Scientist: A tyrosine stands out at this site, on a target strand that a binder can pair with. The target is an IS200-like transposase from Eubacteriales, possibly just one domain of it, and the design is a 64-residue minibinder.

Target sequence: MKIRRERHRVWSLSYHAVFVVKYRKPCITDEIADFLLDEMRHLLEGWGGELIEGKADRDHLHLLFSLPPDKELARYIGLMKQVSARQVRKKYKEQLKEYLWGDSFWTDGYYLGSTGGANLEVIEEYIKKQGQPKRKYVRKSELS

Starting binder sequence: MSEEQRELIRFYQRFFRKVGLDKETAKRMARDFVESVERNDETPFELAYISDDDEVEFFEFRRN

Folding the sequences together gives this model.
Amino acid sequence: MKIRRERHRVWSLSYHAVFVVKYRKPCITDEIADFLLDEMRHLLEGWGGELIEGKADRDHLHLLFSLPPDKELARYIGLMKQVSARQVRKKYKEQLKEYLWGDSFWTDGYYLGSTGGANLEVIEEYIKKQGQPKRKYVRKSELS
Amino acid sequence: MSEEQRELIRFYQRFFRKVGLDKETAKRMARDFVESVERNDETPFELAYISDDDEVEFFEFRRN
């Protein structure tokens, strides 16, 4: 008896994400943009995903990327923000002091789109990952 | 540029304006999104915003 070693089908799902610099400070130069995109590509590739496209300019970063479906999206977006913020502030500390204060780089929150129309499922995973659901979650039947 | 492209740009621009981006940034980001959708042969997609208070705001396409 020989069981197939692979019993699941792994699909890479594609997402658009936008991160905005805290207070919308226009601190992303061409060099910082390249650095941020390289960091995002490296992280995604390490998780079995791919940076399909990216553009950073002044006060925001737009990513089109994929992740395997067994990767919880909200967790990995959180890691993308956390790691890139640390690395960019570490490498460009003196340049960024004039624009930013404290230990943050990205505004809290983010924008998300899914090419498969899976926004509700993404939101559910995000909420579940945080472990602290609020009554403001739109899943209730009060609105459709 | 097609009428469908113009409508999609207006949709994304309106979304970005609603969540606080200035007019020029919102227009530039909306154009970047539409170009990405076309370049990757994607079906246009809806957006969500997830805040730091775990609030979720869904933005759906409208036909009017």

Colleague: That is the target's Tyr111, covered by binder Phe15, Val19 and Tyr49. The binder's first strand pairs with the strand carrying it, while its second helix lies across the target's sheet. All structures and outcomes here are computed predictions, with nothing measured in a lab.

Scientist: We compare each variant with the best design so far, the incumbent. What does Asp52Ser do, in the loop between the binder's strands?

Colleague: Predicted binding is weaker. Asp52 rests against target Asp108, so removing its charge might seem helpful, yet the serine variant has no reliable pose. The contacts don't explain this; perhaps aspartate shapes the turn.

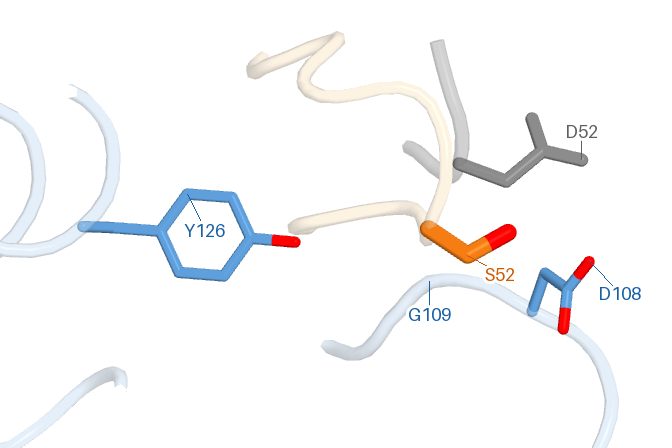
Asp52Ser laid onto the incumbent's pose, with the old side chain gray, the new one orange, and target Asp108, Gly109 and Tyr126 blue. Only one of the repeated predictions is pictured each time, with dashes for its possible hydrogen bonds; only those that persist from model to model count as bonds in the text.

Scientist: And Val37Ala, in the second helix?

Colleague: The predicted effect is positive, making this the incumbent. Valine has no consistent target contact, and alanine only grazes target His16. The neighboring binder loop rearranges: Pro44 settles against target Gly113 and Thr115, Phe45 leaves His16 and Gly113, and Glu42 moves its hydrogen bond from His16 to Thr115. The benefit may therefore be indirect.

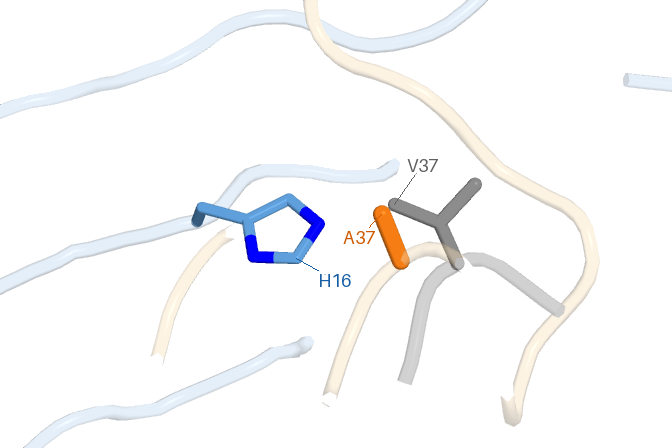
Val37Ala with target His16.

Scientist: What about Ser36Asp, next door?

Colleague: Predicted affinity decreases sharply. Ser36 hydrogen-bonds to target Glu53, whereas the variant cannot be placed with confidence. Aspartate probably replaces a hydrogen-bond donor with a charge that repels the glutamate.

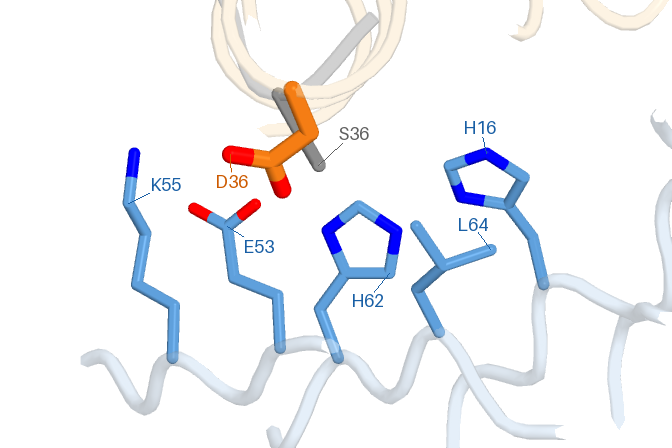
Ser36Asp with target His16, Glu53, Lys55 and His62.

Scientist: How does Val56Glu fare, in the second strand?

Colleague: Binding is predicted to be much weaker. Val56 lies against target Ile127, and with glutamate no dependable pose emerges. A likely cause is the cost of taking a carboxylate out of water and into a hydrophobic contact.

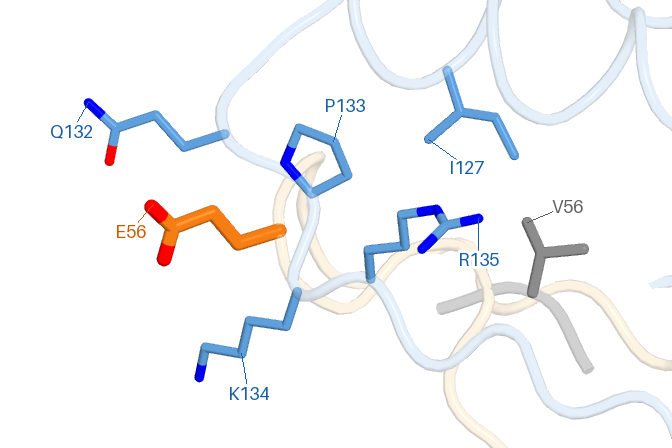
Val56Glu laid onto the incumbent's pose, with target Ile127, Gln132, Pro133 and Lys134.

Scientist: What happens with Asp32Asn, in the second helix?

Colleague: The predicted effect is negative. Asp32 forms a salt bridge with target Lys55 and a hydrogen bond with His60, though it sits near Asp57. Asparagine is similar in size but neutral, and its pose is uncertain. That suggests the attraction to lysine outweighs the nearby repulsion.

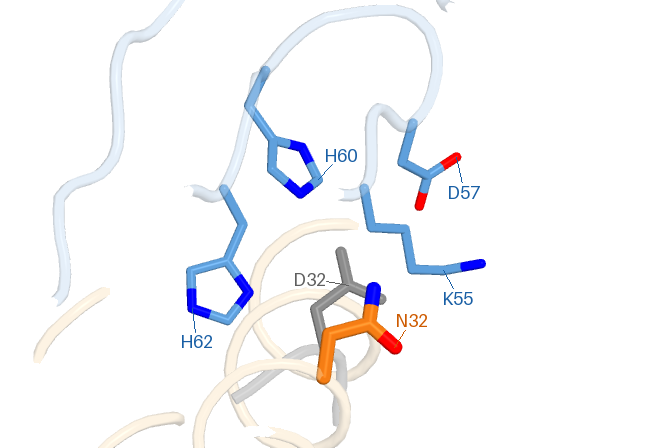
Asp32Asn with target Lys55, Asp57, His60 and His62.

Scientist: And Asp54Gly, early in the second strand?

Colleague: Predicted binding is essentially unchanged, so the incumbent keeps aspartate. Asp54 leans on target Ile127, which glycine hardly reaches, and binder Glu42, Pro44 and Phe45 return to their starting contacts. The aspartate's packing appears dispensable.

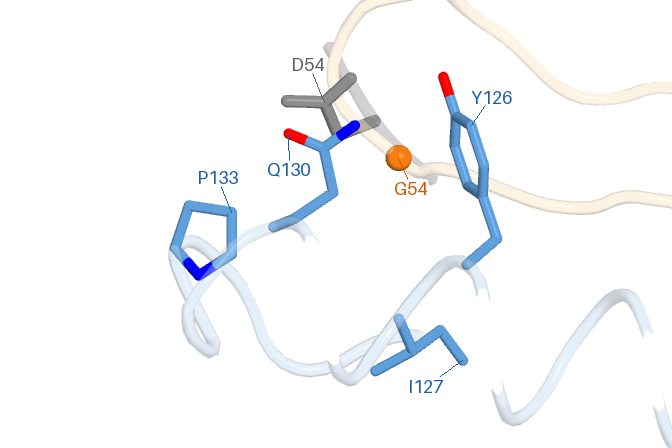
Asp54Gly with target Tyr126, Ile127, Gln130 and Pro133.

Scientist: What does Tyr49His do in the first strand?

Colleague: It decreases predicted affinity. Tyr49 spans target Gly109, Tyr110 and Tyr111, while histidine reaches only Tyr111. The binder shifts, gaining contacts that include a salt bridge from its Asp52 to target Lys81, but its Phe33 leaves target Val18. The larger ring probably helps seat the strand.

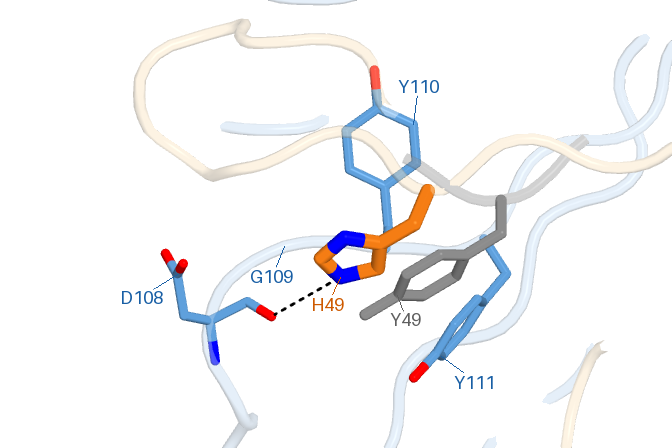
Tyr49His with target Asp108, Gly109, Tyr110 and Tyr111.

Scientist: And Leu47Ser, on the same strand?

Colleague: Modelled binding is weaker. Leu47 only brushes target Leu112, Gly113 and Leu120, yet serine leaves the binder without a well-defined placement. Such light contacts explain little; leucine may support the binder's own fold.

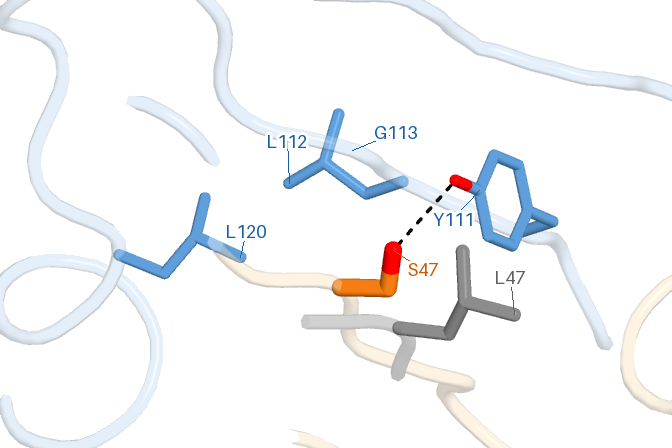
Leu47Ser with target Tyr111, Leu112, Gly113 and Leu120.

Scientist: How about Arg28Tyr, in the second helix?

Colleague: That mutation has a negative predicted effect. Arg28 makes salt bridges with target Asp57 and Asp59. Tyrosine instead hydrogen-bonds to target Lys55 and rests on His60, and binder Glu55 loses touch with target Lys134. The new contacts apparently cannot replace a positive charge beside an acidic patch.

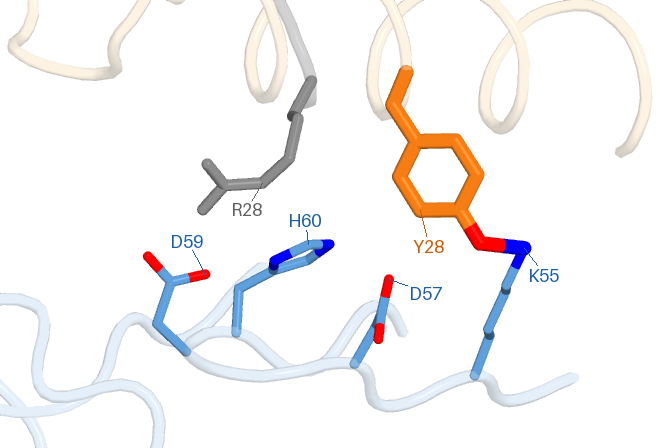
Arg28Tyr with target Lys55, Asp57, Asp59 and His60.

Scientist: What comes of Glu42Ala, in the loop after that helix?

Colleague: Predicted affinity increases, and this variant becomes the incumbent. Glutamate hydrogen-bonds to target Thr115. Alanine gives up that bond but nestles against Leu64 and Thr115, with its backbone hydrogen-bonded to target His16. Farther away, binder Phe58 gains a backbone bond with target Ser141. A small side chain plausibly lets the loop sit closer.

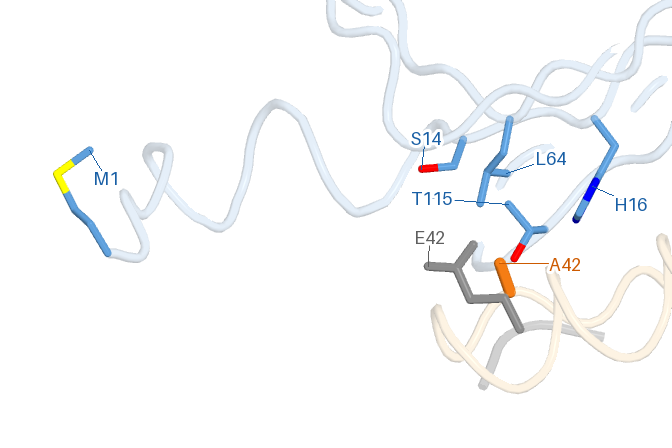
Glu42Ala with target Ser14, His16, Leu64 and Thr115.

Scientist: And Ala42Ile, at the same position?

Colleague: Predicted binding weakens, so alanine stays. Isoleucine still touches target Leu64 and Thr115, but the backbone bond to His16 disappears, as do the contacts of binder Phe58 and Phe59 with target Ser141. Alanine outperforms both a larger charged residue and a larger hydrophobic one, which points to size as the constraint.

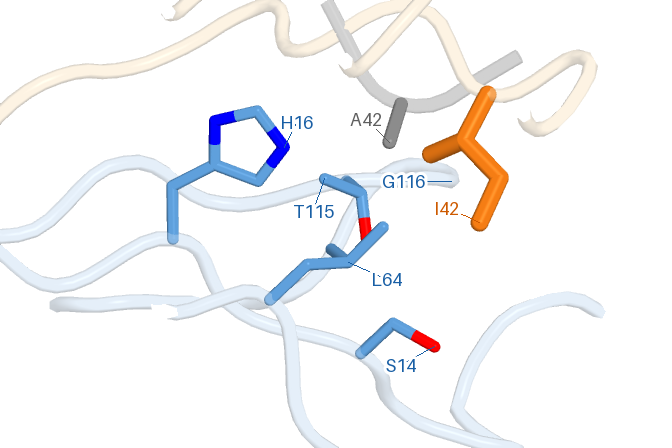
Ala42Ile with target His16, Leu64, Thr115 and Gly116.

Scientist: What about Ile50Phe, in the first strand?

Colleague: The predicted effect is strongly negative. Ile50 pairs its backbone with target Tyr110 and fits its side chain among Tyr110, Leu112 and Ile123. Phenylalanine yields no trustworthy pose. Its rigid ring may be too bulky to fit there while the strands stay paired.

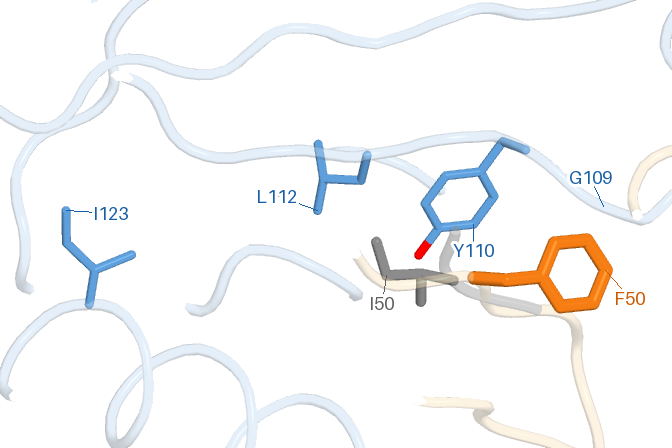
Ile50Phe with target Gly109, Tyr110, Leu112 and Ile123.

Scientist: How does Glu46Val do, toward that strand's other end?

Colleague: Expected affinity decreases greatly. Glu46 makes a backbone bond with target Ser114 and touches Leu120. Valine contacts Asn119, Leu120 and Ile123 but loses that bond, and the backbone bonds from binder Ala42 to target His16 and binder Phe58 to target Ser141 also go. The added packing may pull the strand out of alignment.

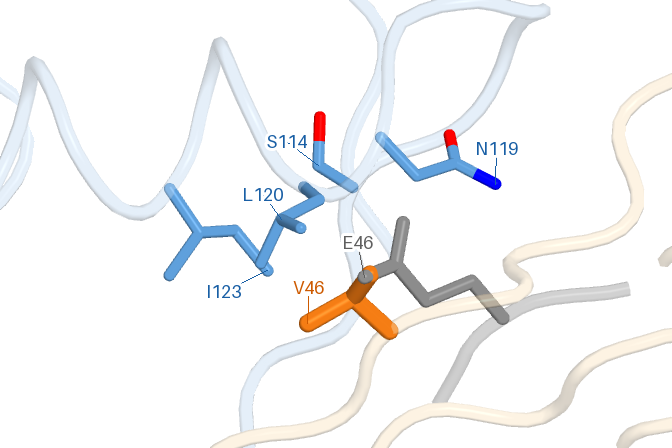
Glu46Val with target Ser114, Asn119, Leu120 and Ile123.

Scientist: And Phe59Leu, in the second strand?

Colleague: Predicted binding is far weaker. Phe59 lies against Ser141 and Leu143 in the target's tail, whereas leucine merely skims Lys140. The binder moves, its Phe11 leaves Leu143, and its backbone bonds to target Ser114 and Ser141 are lost. The aromatic ring seems to hold the tail in a way leucine cannot.

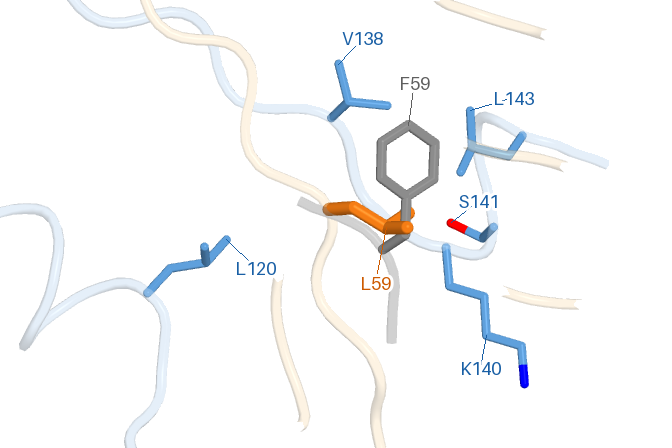
Phe59Leu with target Val138, Lys140, Ser141 and Leu143.

Scientist: What does Val19Asn do in the first helix?

Colleague: Predicted binding is stronger, and the mutation joins the incumbent. Valine's packing against target Tyr111 gives way to a hydrogen bond with that residue, involving the backbone. Binder Glu46 also gains a bond to target Ser114, while binder Asp54 eases away from target Ile127. Satisfying a polar backbone group may be worth more here than the hydrophobic contact.

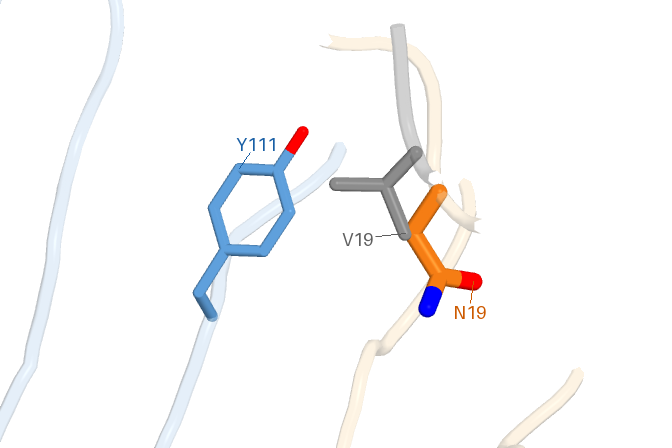
Val19Asn with target Tyr111.

Scientist: How about Asp54Ile, in the second strand?

Colleague: There is a large decrease in predicted affinity. Asp54 now scarcely meets target Ile127 and Gln132, yet the isoleucine variant has no convincing pose, so lost contacts are a poor explanation. Since glycine is tolerated, this spot beside the turn may need a backbone shape that suits aspartate and glycine but strains a beta-branched residue.

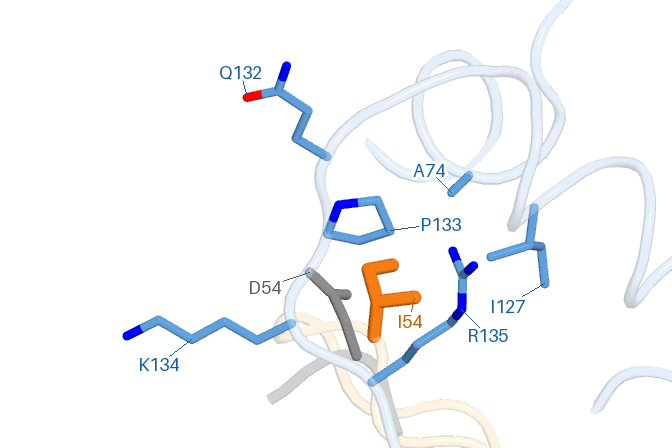
Asp54Ile with target Ile127, Gln132, Pro133 and Lys134.

Scientist: Which design comes out best overall?

Colleague: The one carrying Val19Asn, Val37Ala and Glu42Ala. Its predicted binding is much stronger than the starting design's, and its interface is modelled with confidence.

Its sequence: MSEEQRELIRFYQRFFRKNGLDKETAKRMARDFVESAERNDATPFELAYISDDDEVEFFEFRRN

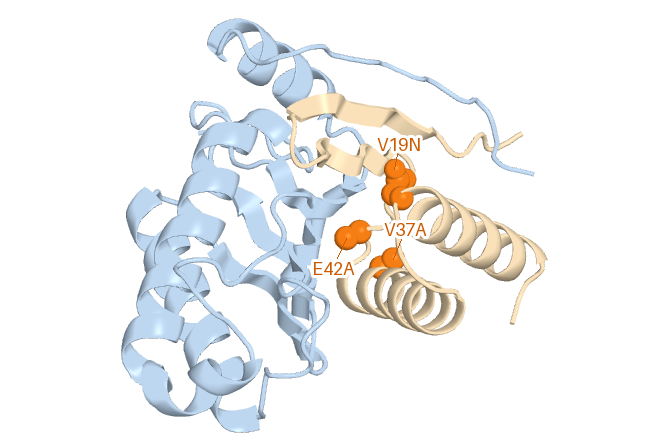
The whole final complex, with the target pale blue, the binder pale orange, and the side chains changed by Val19Asn, Val37Ala and Glu42Ala as orange spheres.

Scientist: So what does this target want from a binder?

Colleague: The predictions favor a strand whose backbone pairs with target Tyr110, Leu112 and Ser114, here through binder Ile50, Ala48 and Glu46. Around target Tyr111, they favor aromatic cover from binder Phe15, Phe16 and Tyr49, with a hydrogen-bonding asparagine at position 19.

Along the second helix, they favor complementary polar groups: a positive Arg28 for target Asp57, a negative Asp32 for target Lys55, and a hydrogen-bond donor, Ser36, for target Glu53. Binder positions 37 and 42, near target His16, do best with alanine among the residues tried. Positions 47 and 56 appear to need hydrophobic side chains, and position 59 an aromatic ring against the target's tail.

The predictions argue against removing those paired charges, placing acids at binder positions 36 or 56, adding bulk at 42 or 50, or putting beta-branched residues at 46 or 54. Extra hydrophobic contact looks like a poor trade when it costs backbone hydrogen bonds.